Side-chain swaps in an antibody against the BAZ1A bromodomain

The target is the bromodomain of human BAZ1A: GGVHELSAFEQLVVELVRHDDSWPFLKLVSKIQVPDYYDIIKKPIALNIIREKVNKCEYKLASEFIDDIELMFSNCFEYNPRNTSEAKAGTRLQAFFHIQAQKL

The starting antibody Fv, numbered sequentially along each chain: VH: QVQLQESGPGLVKPSQTLSLTCTVSGQSIDYNYTWHWIRQHPGKGLEWIGSIYYTGRTDYNPSLKSLVTISADTSKNQFSLKLSSVTAADTAVYYCARGPYTTDNYYMDVWGQGTTVTVSS VL: DIQMTQSPSSVSASVGDRVTITCKASQSISSYVAWYQQKPGKAPEPLIWWASYLYSGVPSRFSGSGSGTDFTLTISSLQPEDFATYYCQQANSFPLTFGQGTKLEIK

Predicted starting complex, target first:
């Protein structure tokens, strides 16, 4: 049916991926390129992982999906100082997400 | 689904340390979000006391200087407020709250019910 | 610290009235304002974030507007359950600060 073919979660993840400020969040941070990242961030997550979880129907509640997206932003703000390009992109994408999440 | 509940003594004598605990259900406090303490003075309204992040870092209201400590006990899924050397001015209803971790849009989306603390001789 | 000044401090109104509450920041906070409703003996409940976005489950008779330093909460047609105290909060920077509140009473 239509709900299974295009879920609200999948639609929202697609919107996030398409956003200009998604670039820090598309895939997990490389340990080789950023060696200290995983010393600071204990629960890494990225949009590709969240999209796979949606595709595998791993989210049973909208709150679980929302929490993973928010964790993605929290990790960004924890690791990156406020004035960095990554933190600024995260701020704009999080605001966009908050608006889109109202539709859930 | 996420619920916050404050607990602690309702009466504290001047110069003692006020200790309050917020018990969180439905979500682990070390998973995500920012966890806040806010108080409401009689006739003065709401005052943000400080916050503890999911990682354990803290930010405090500078007006409370070194009198405030916020800490977390992840095994009990609780975060706590300690306020030292209390006076009558610390009489208030104390709330714990949750909000997103962000850079410039700090709102509180879930609140506890509040606990009244009176500082009196 | 950013001071938030609400006005009026109280308002007396009837069911069906349009009510406007204002909040002024001591310096620009862009649109980083939240509004809360508090009923006696209860915790504040979120109404609006980011100046104009309604929180989930909040009736459409509530609206917010403003940017910079001047912000407004409007209730378009007052209902009996709306009699409460309303607070604005600047969400821009620490320390987070709140307005003194506006008590909305039945006339």
């Amino acid at each position: 049916g239509g709900v299974h073919e295009l879920s609200a979660f999948e639609q929202l993840v697609v919107e996030l991926v398409r956003h200009d400020d998604s670039w820090p969040f598309l895939k997990l941070v490389s340990k080789i390129q950023v060696p200290d990242y995983y010393d600071i961030i204990k629960k890494p997550i990225a949009l590709n992982i969240i999209r796979e979880k949606v595709n595998k129907c791993e989210y049973k509640l909208a709150s679980e999906f929302i929490d993973d997206i928010e964790l993605m932003f929290s990790n960004c703000f924890e690791y990156n100082p406020r004035n960095t390009s990554e933190a600024k992109a995260g701020t704009r994408l999080q605001a966009f997400f908050h608006i889109q999440a109202q539709k859930l | 689904q996420v619920q916050l509940q404050e607990s602690g003594p309702g009466l504290v004598k001047p110069s003692q340390t006020l200790s309050l605990t917020c018990t969180v259900s439905g979500q682990s406090i070390d998973y995500n979000y920012t966890w806040h303490w806010i108080r409401q003075h009689p006739g003065k309204g709401l005052e943000w006391i400080g916050s503890i992040y999911y990682t354990g870092r803290t930010d405090y209201n500078p007006s409370l200087k070194s009198l405030v400590t916020i800490s977390a006990d992840t095994s009990k899924n609780q975060f706590s407020l300690k306020l030292s050397s209390v006076t009558a001015a610390d009489t208030a209803v104390y709330y714990c709250a949750r909000g997103p971790y962000t850079t410039d849009n700090y709102y509180m989306d879930v609140w506890g019910q509040g606990t009244t603390v009176t500082v009196s001789s | 610290d950013i001071q938030m000044t609400q006005s009026p401090s109280s308002v007396s109104a009837s069911v069906g009235d349009r009510v406007t509450i204002t909040c002024k920041a001591s310096q620009s906070i862009s649109s980083y304002v939240a509004w809360y409703q508090q009923k006696p003996g209860k915790a504040p409940e979120p109404l609006i974030w980011w100046a104009s976005y309604l929180y989930s489950g909040v009736p459409s008779r509530f609206s917010g507007s403003g940017s910079g330093t001047d912000f407004t909460l409007t209730i378009s047609s007052l209902q009996p359950e709306d009699f409460a105290t309303y607070y604005c909060q600047q969400a821009n920077s620490f320390p987070l600060t709140f307005g003194q509140g506006t008590k909305l009473e039945i006339k």

All structures and binding effects described here come from computational prediction, not from laboratory measurement.

True or false: heavy-chain R57N with Y107S would cost the antibody some binding. True; predicted binding falls far below that of the template, the best design so far. Heavy-chain R57 forms a salt bridge with target E78, and heavy-chain Y107 rests against target H98. The variant gives up both the charge and the ring and has no reliable bound pose, so neither swap can be blamed alone.

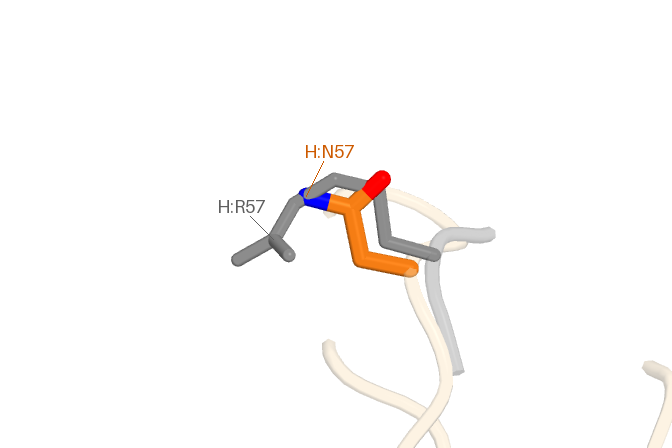
Heavy-chain R57N, in the colours used for all close-ups: old side chain gray, new one orange, and any target residues blue. Each close-up shows one of several predicted models, with close polar atoms joined by dashes; the discussion ignores those that don't recur across predictions.

What does heavy-chain T55N with Y107N do to affinity? It sharply reduces predicted affinity. In the template, heavy-chain T55 touches and hydrogen-bonds to target E78. Asparagine may fit that spot poorly, or the lost ring beside target H98 may matter more, but the variant's placement is too uncertain to tell.

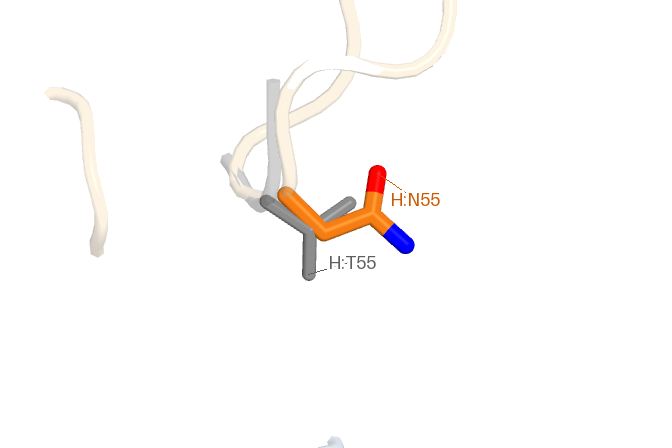
Close-up of heavy-chain T55N.

Is binding worse or better with heavy-chain T55N and T102V? Much worse, by prediction. Valine resembles threonine in shape but lacks the hydroxyl that heavy-chain T102 offers target Q94, while T55N again alters a partner of target E78. No dependable pose emerges to separate the two effects.

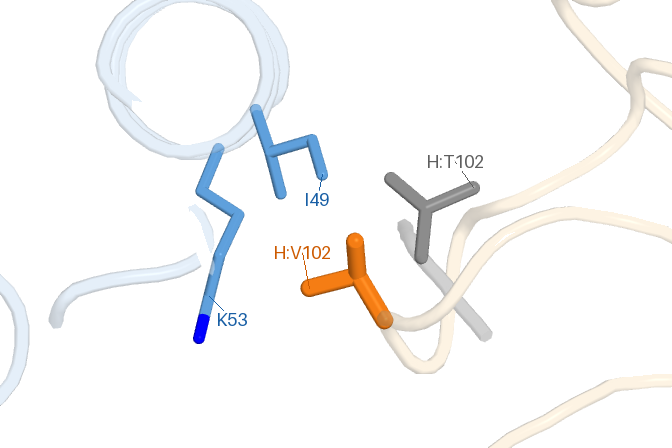
Heavy-chain T102V, with target I49 and K53.

Rank heavy-chain T55S plus light-chain W49Y against the template: which binds more strongly? The variant is predicted to be stronger and becomes the template. Serine keeps threonine's hydrogen bond and contact with target E78. At light-chain 49, a framework position, tyrosine lies against target H98 as tryptophan does and adds a hydrogen bond to its backbone. That bond may contribute, though the gain belongs to the pair.

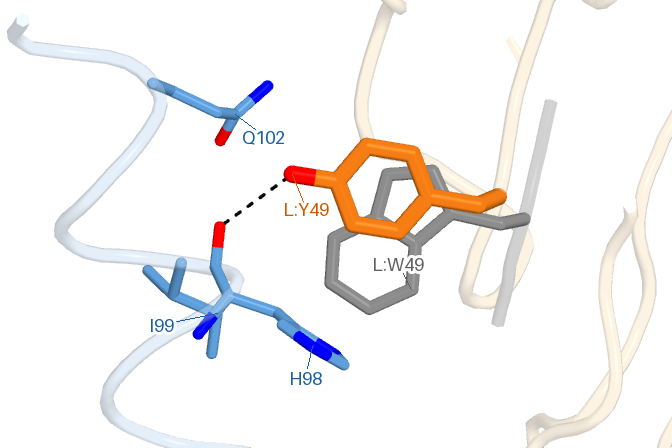
Light-chain W49Y, with target H98, I99 and Q102.

Would you keep the heavy-chain Y31W variant or drop it? Drop it; modelled binding suffers badly. Heavy-chain Y31 nestles against target K43, D67 and L71 and hydrogen-bonds to target D68. Tryptophan is bulkier and has no hydroxyl, which may be why the antibody cannot be placed with confidence.

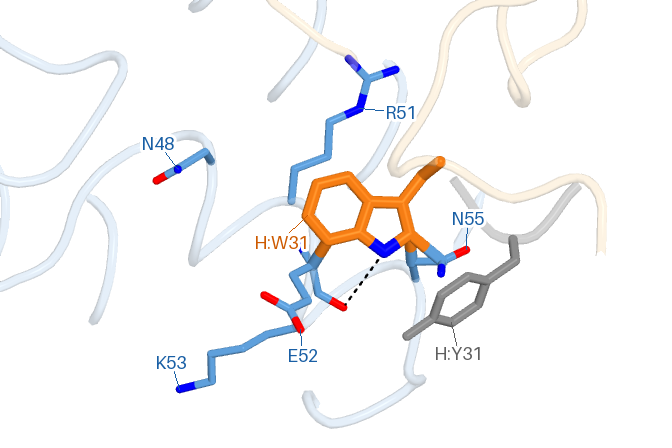
Heavy-chain Y31W, with target N48, R51, E52, K53 and N55.

True or false: heavy-chain Y54W with light-chain Y49W would weaken binding. True; the predicted loss is large, and the pose is uncertain. Heavy-chain Y54 touches target S74 and E78 and hydrogen-bonds to the side chain and backbone of target N75. Light-chain Y49 bonds to the backbone of target H98. Both hydroxyls disappear together, so either loss could matter.

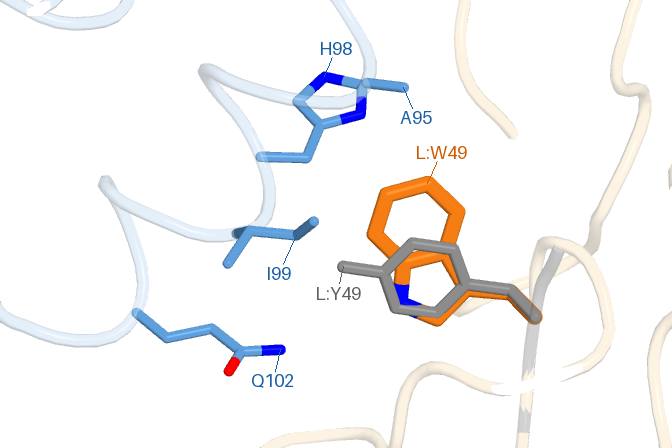
Light-chain Y49W, with target A95, H98, I99 and Q102.

What happens to affinity with heavy-chain Y33W and light-chain Y49W? Computed affinity drops steeply. Heavy-chain Y33 hydrogen-bonds to target D67 and sits against both D67 and E70, an acidic patch that plausibly suits a hydroxyl donor. With light-chain 49 also changed and no trustworthy pose, its share of the loss is unknown.

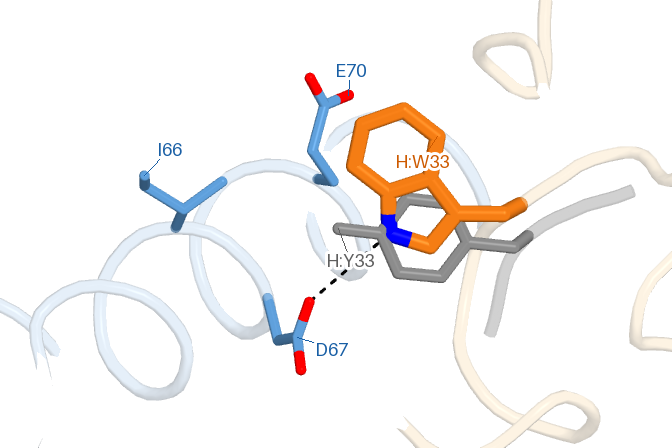
Heavy-chain Y33W, with target I66, D67 and E70.

Is binding worse or better with heavy-chain Y107W? Far worse in the prediction, with no convincing bound arrangement. Heavy-chain Y107 only grazes target H98 in the template, so its contacts do not explain so large a loss.

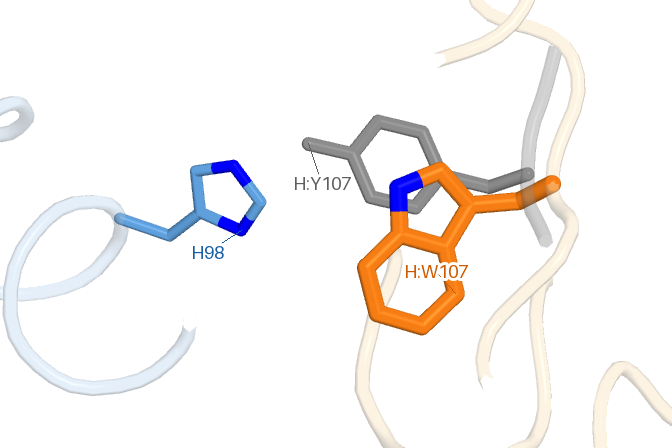
Heavy-chain Y107W, with target H98.

Which binds more strongly, the light-chain Y49H variant or the template? The template, by a wide predicted margin. Histidine is shorter than tyrosine and may fail to reach the backbone of target H98 or to fill the space beside it. The variant's pose is too doubtful to confirm this.

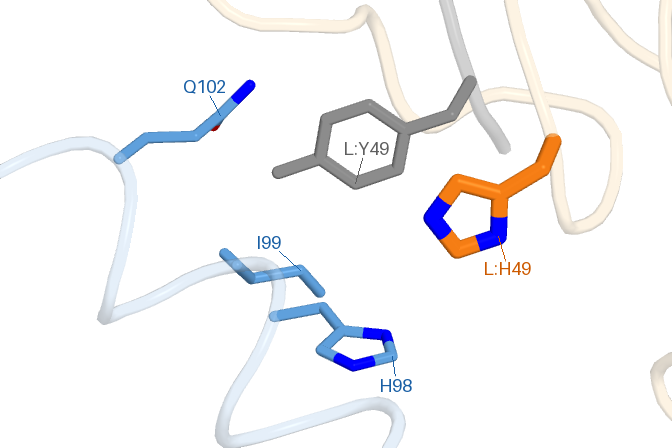
Light-chain Y49H, with target H98, I99 and Q102.

Would you keep or drop heavy-chain N32G? Keep it; predicted binding improves slightly, making this the template. The asparagine touches target L71 and hydrogen-bonds to target S74 and the D67 backbone, whereas glycine makes only a backbone hydrogen bond to S74. Elsewhere, heavy-chain D30 gains a salt bridge with target K43, heavy-chain Y54 gains a bond to the target S74 backbone, and heavy-chain T102 loses its bond to target Q94. Glycine's flexibility may let neighbouring residues settle more favorably.

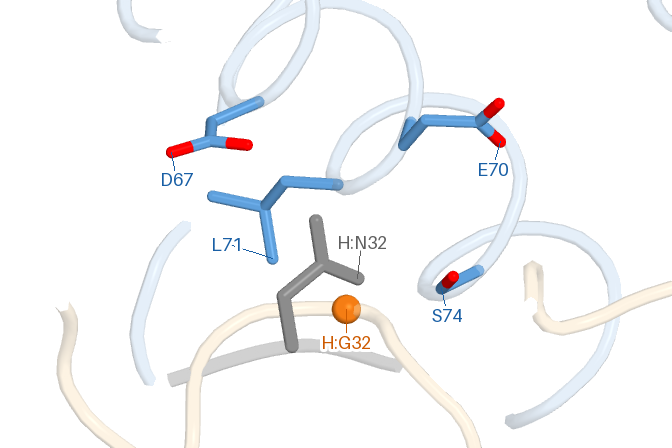
Heavy-chain N32G, with target D67, E70, L71 and S74.

True or false: heavy-chain Q27N would cost some binding. False; predicted binding is about the same, and the template stays. The shorter amide still hydrogen-bonds to target D67. New contacts from heavy-chain Y31 to target D68 and heavy-chain R57 to target E78 bring no clear benefit.

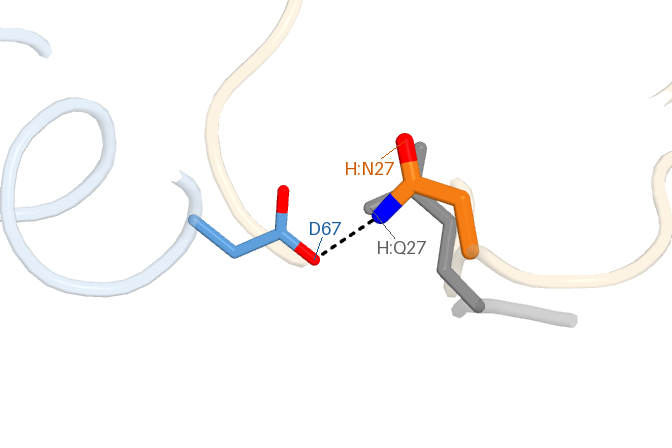
Heavy-chain Q27N, with target D67.

A basic question: what does heavy-chain Q27Y do to affinity? It leaves expected affinity roughly unchanged, so the swap is not carried forward. Tyrosine trades the hydrogen bond to target D67 for packing against it. Other contacts shift, including a backbone bond to target S74 that passes from heavy-chain G32 to Y33, and the gains and losses seem to cancel.

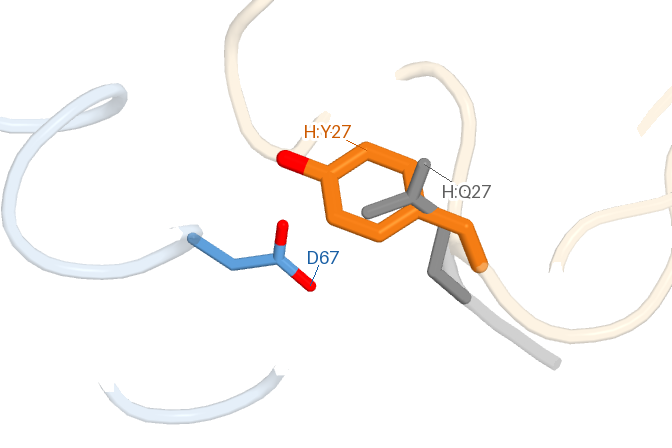
Heavy-chain Q27Y, with target D67.

Is binding worse or better with heavy-chain Q27H? Better, as modelled, and this variant becomes the template. Histidine both hydrogen-bonds to target D67 and presses against it. Glutamine, asparagine and tyrosine each do only one of these, so the combination may explain the gain. Among other shifts, heavy-chain Y107 closes against target H98, while heavy-chain Y31 loses contact with target D67.

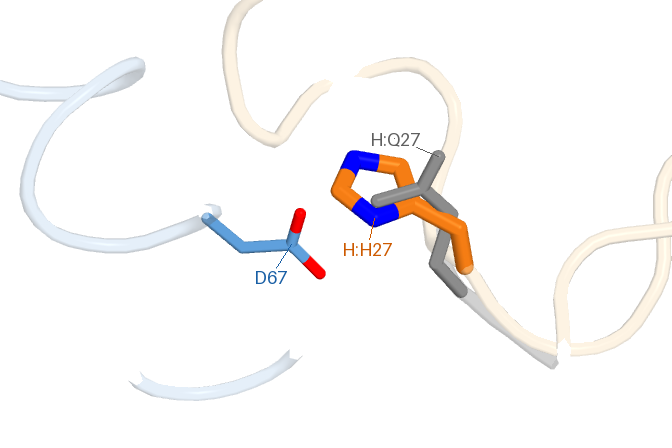
Heavy-chain Q27H, with target D67.

Rank heavy-chain D30W against the template: which binds more strongly? The template is predicted to be far stronger. Tryptophan replaces the salt bridge to target K43 with a backbone hydrogen bond. Heavy-chain Y31 also loses contact with that lysine, and heavy-chain Y33 loses its packing with target D67 and its bond to target S74. Contacts gained elsewhere apparently cannot offset these losses and the missing charge.

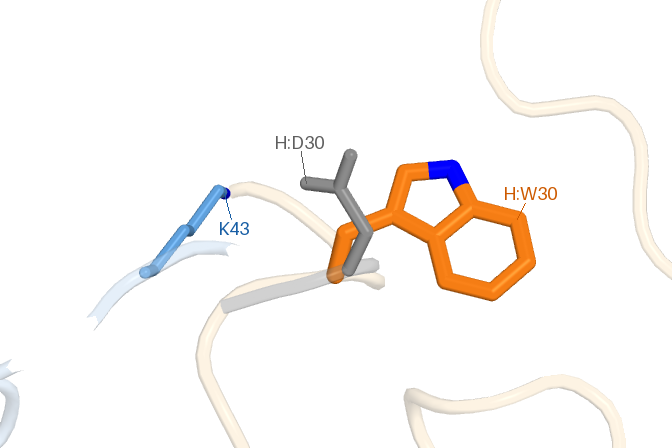
Heavy-chain D30W, with target K43.

The best design carries heavy-chain Q27H, N32G and T55S with light-chain W49Y, and is predicted to bind far better than the start: VH: QVQLQESGPGLVKPSQTLSLTCTVSGHSIDYGYTWHWIRQHPGKGLEWIGSIYYSGRTDYNPSLKSLVTISADTSKNQFSLKLSSVTAADTAVYYCARGPYTTDNYYMDVWGQGTTVTVSS VL: DIQMTQSPSSVSASVGDRVTITCKASQSISSYVAWYQQKPGKAPEPLIYWASYLYSGVPSRFSGSGSGTDFTLTISSLQPEDFATYYCQQANSFPLTFGQGTKLEIK

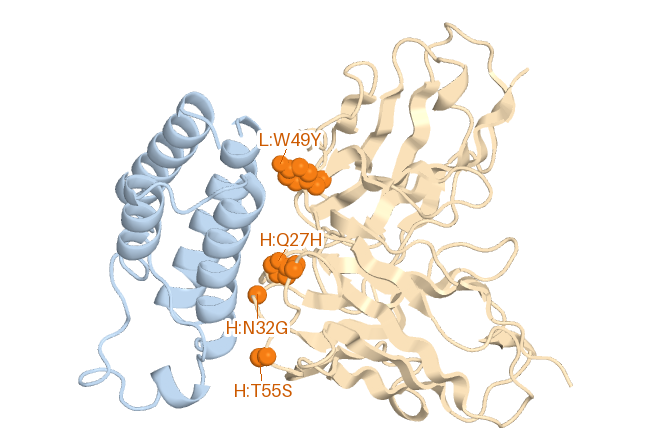
The whole final complex, with the target pale blue, the antibody pale orange and side chains that differ from the start as orange spheres.

Against this target, the predictions favor hydrogen-bonding rings along the acidic helix: heavy-chain H27 and Y33 at target D67, heavy-chain Y31 at target D68, and heavy-chain Y54 at target N75. They favor complementary charges, with heavy-chain D30 facing target K43 and heavy-chain R57 facing target E78, where the small hydroxyl side chain of heavy-chain S55 also fits. Glycine is slightly preferred at heavy-chain 32. The evidence for heavy-chain 33, 54, 55 and 57 comes only from paired swaps.

Around target H98, the predictions favor tyrosine at light-chain 49 and heavy-chain 107. Heavy-chain Y101 and T103 cover target F77, and light-chain W50 and Y53 cover target I99, though no variant tests those positions. The changes to avoid, by prediction, are removing the charged partners and replacing interface tyrosines, whether with bulkier tryptophan or with smaller polar residues.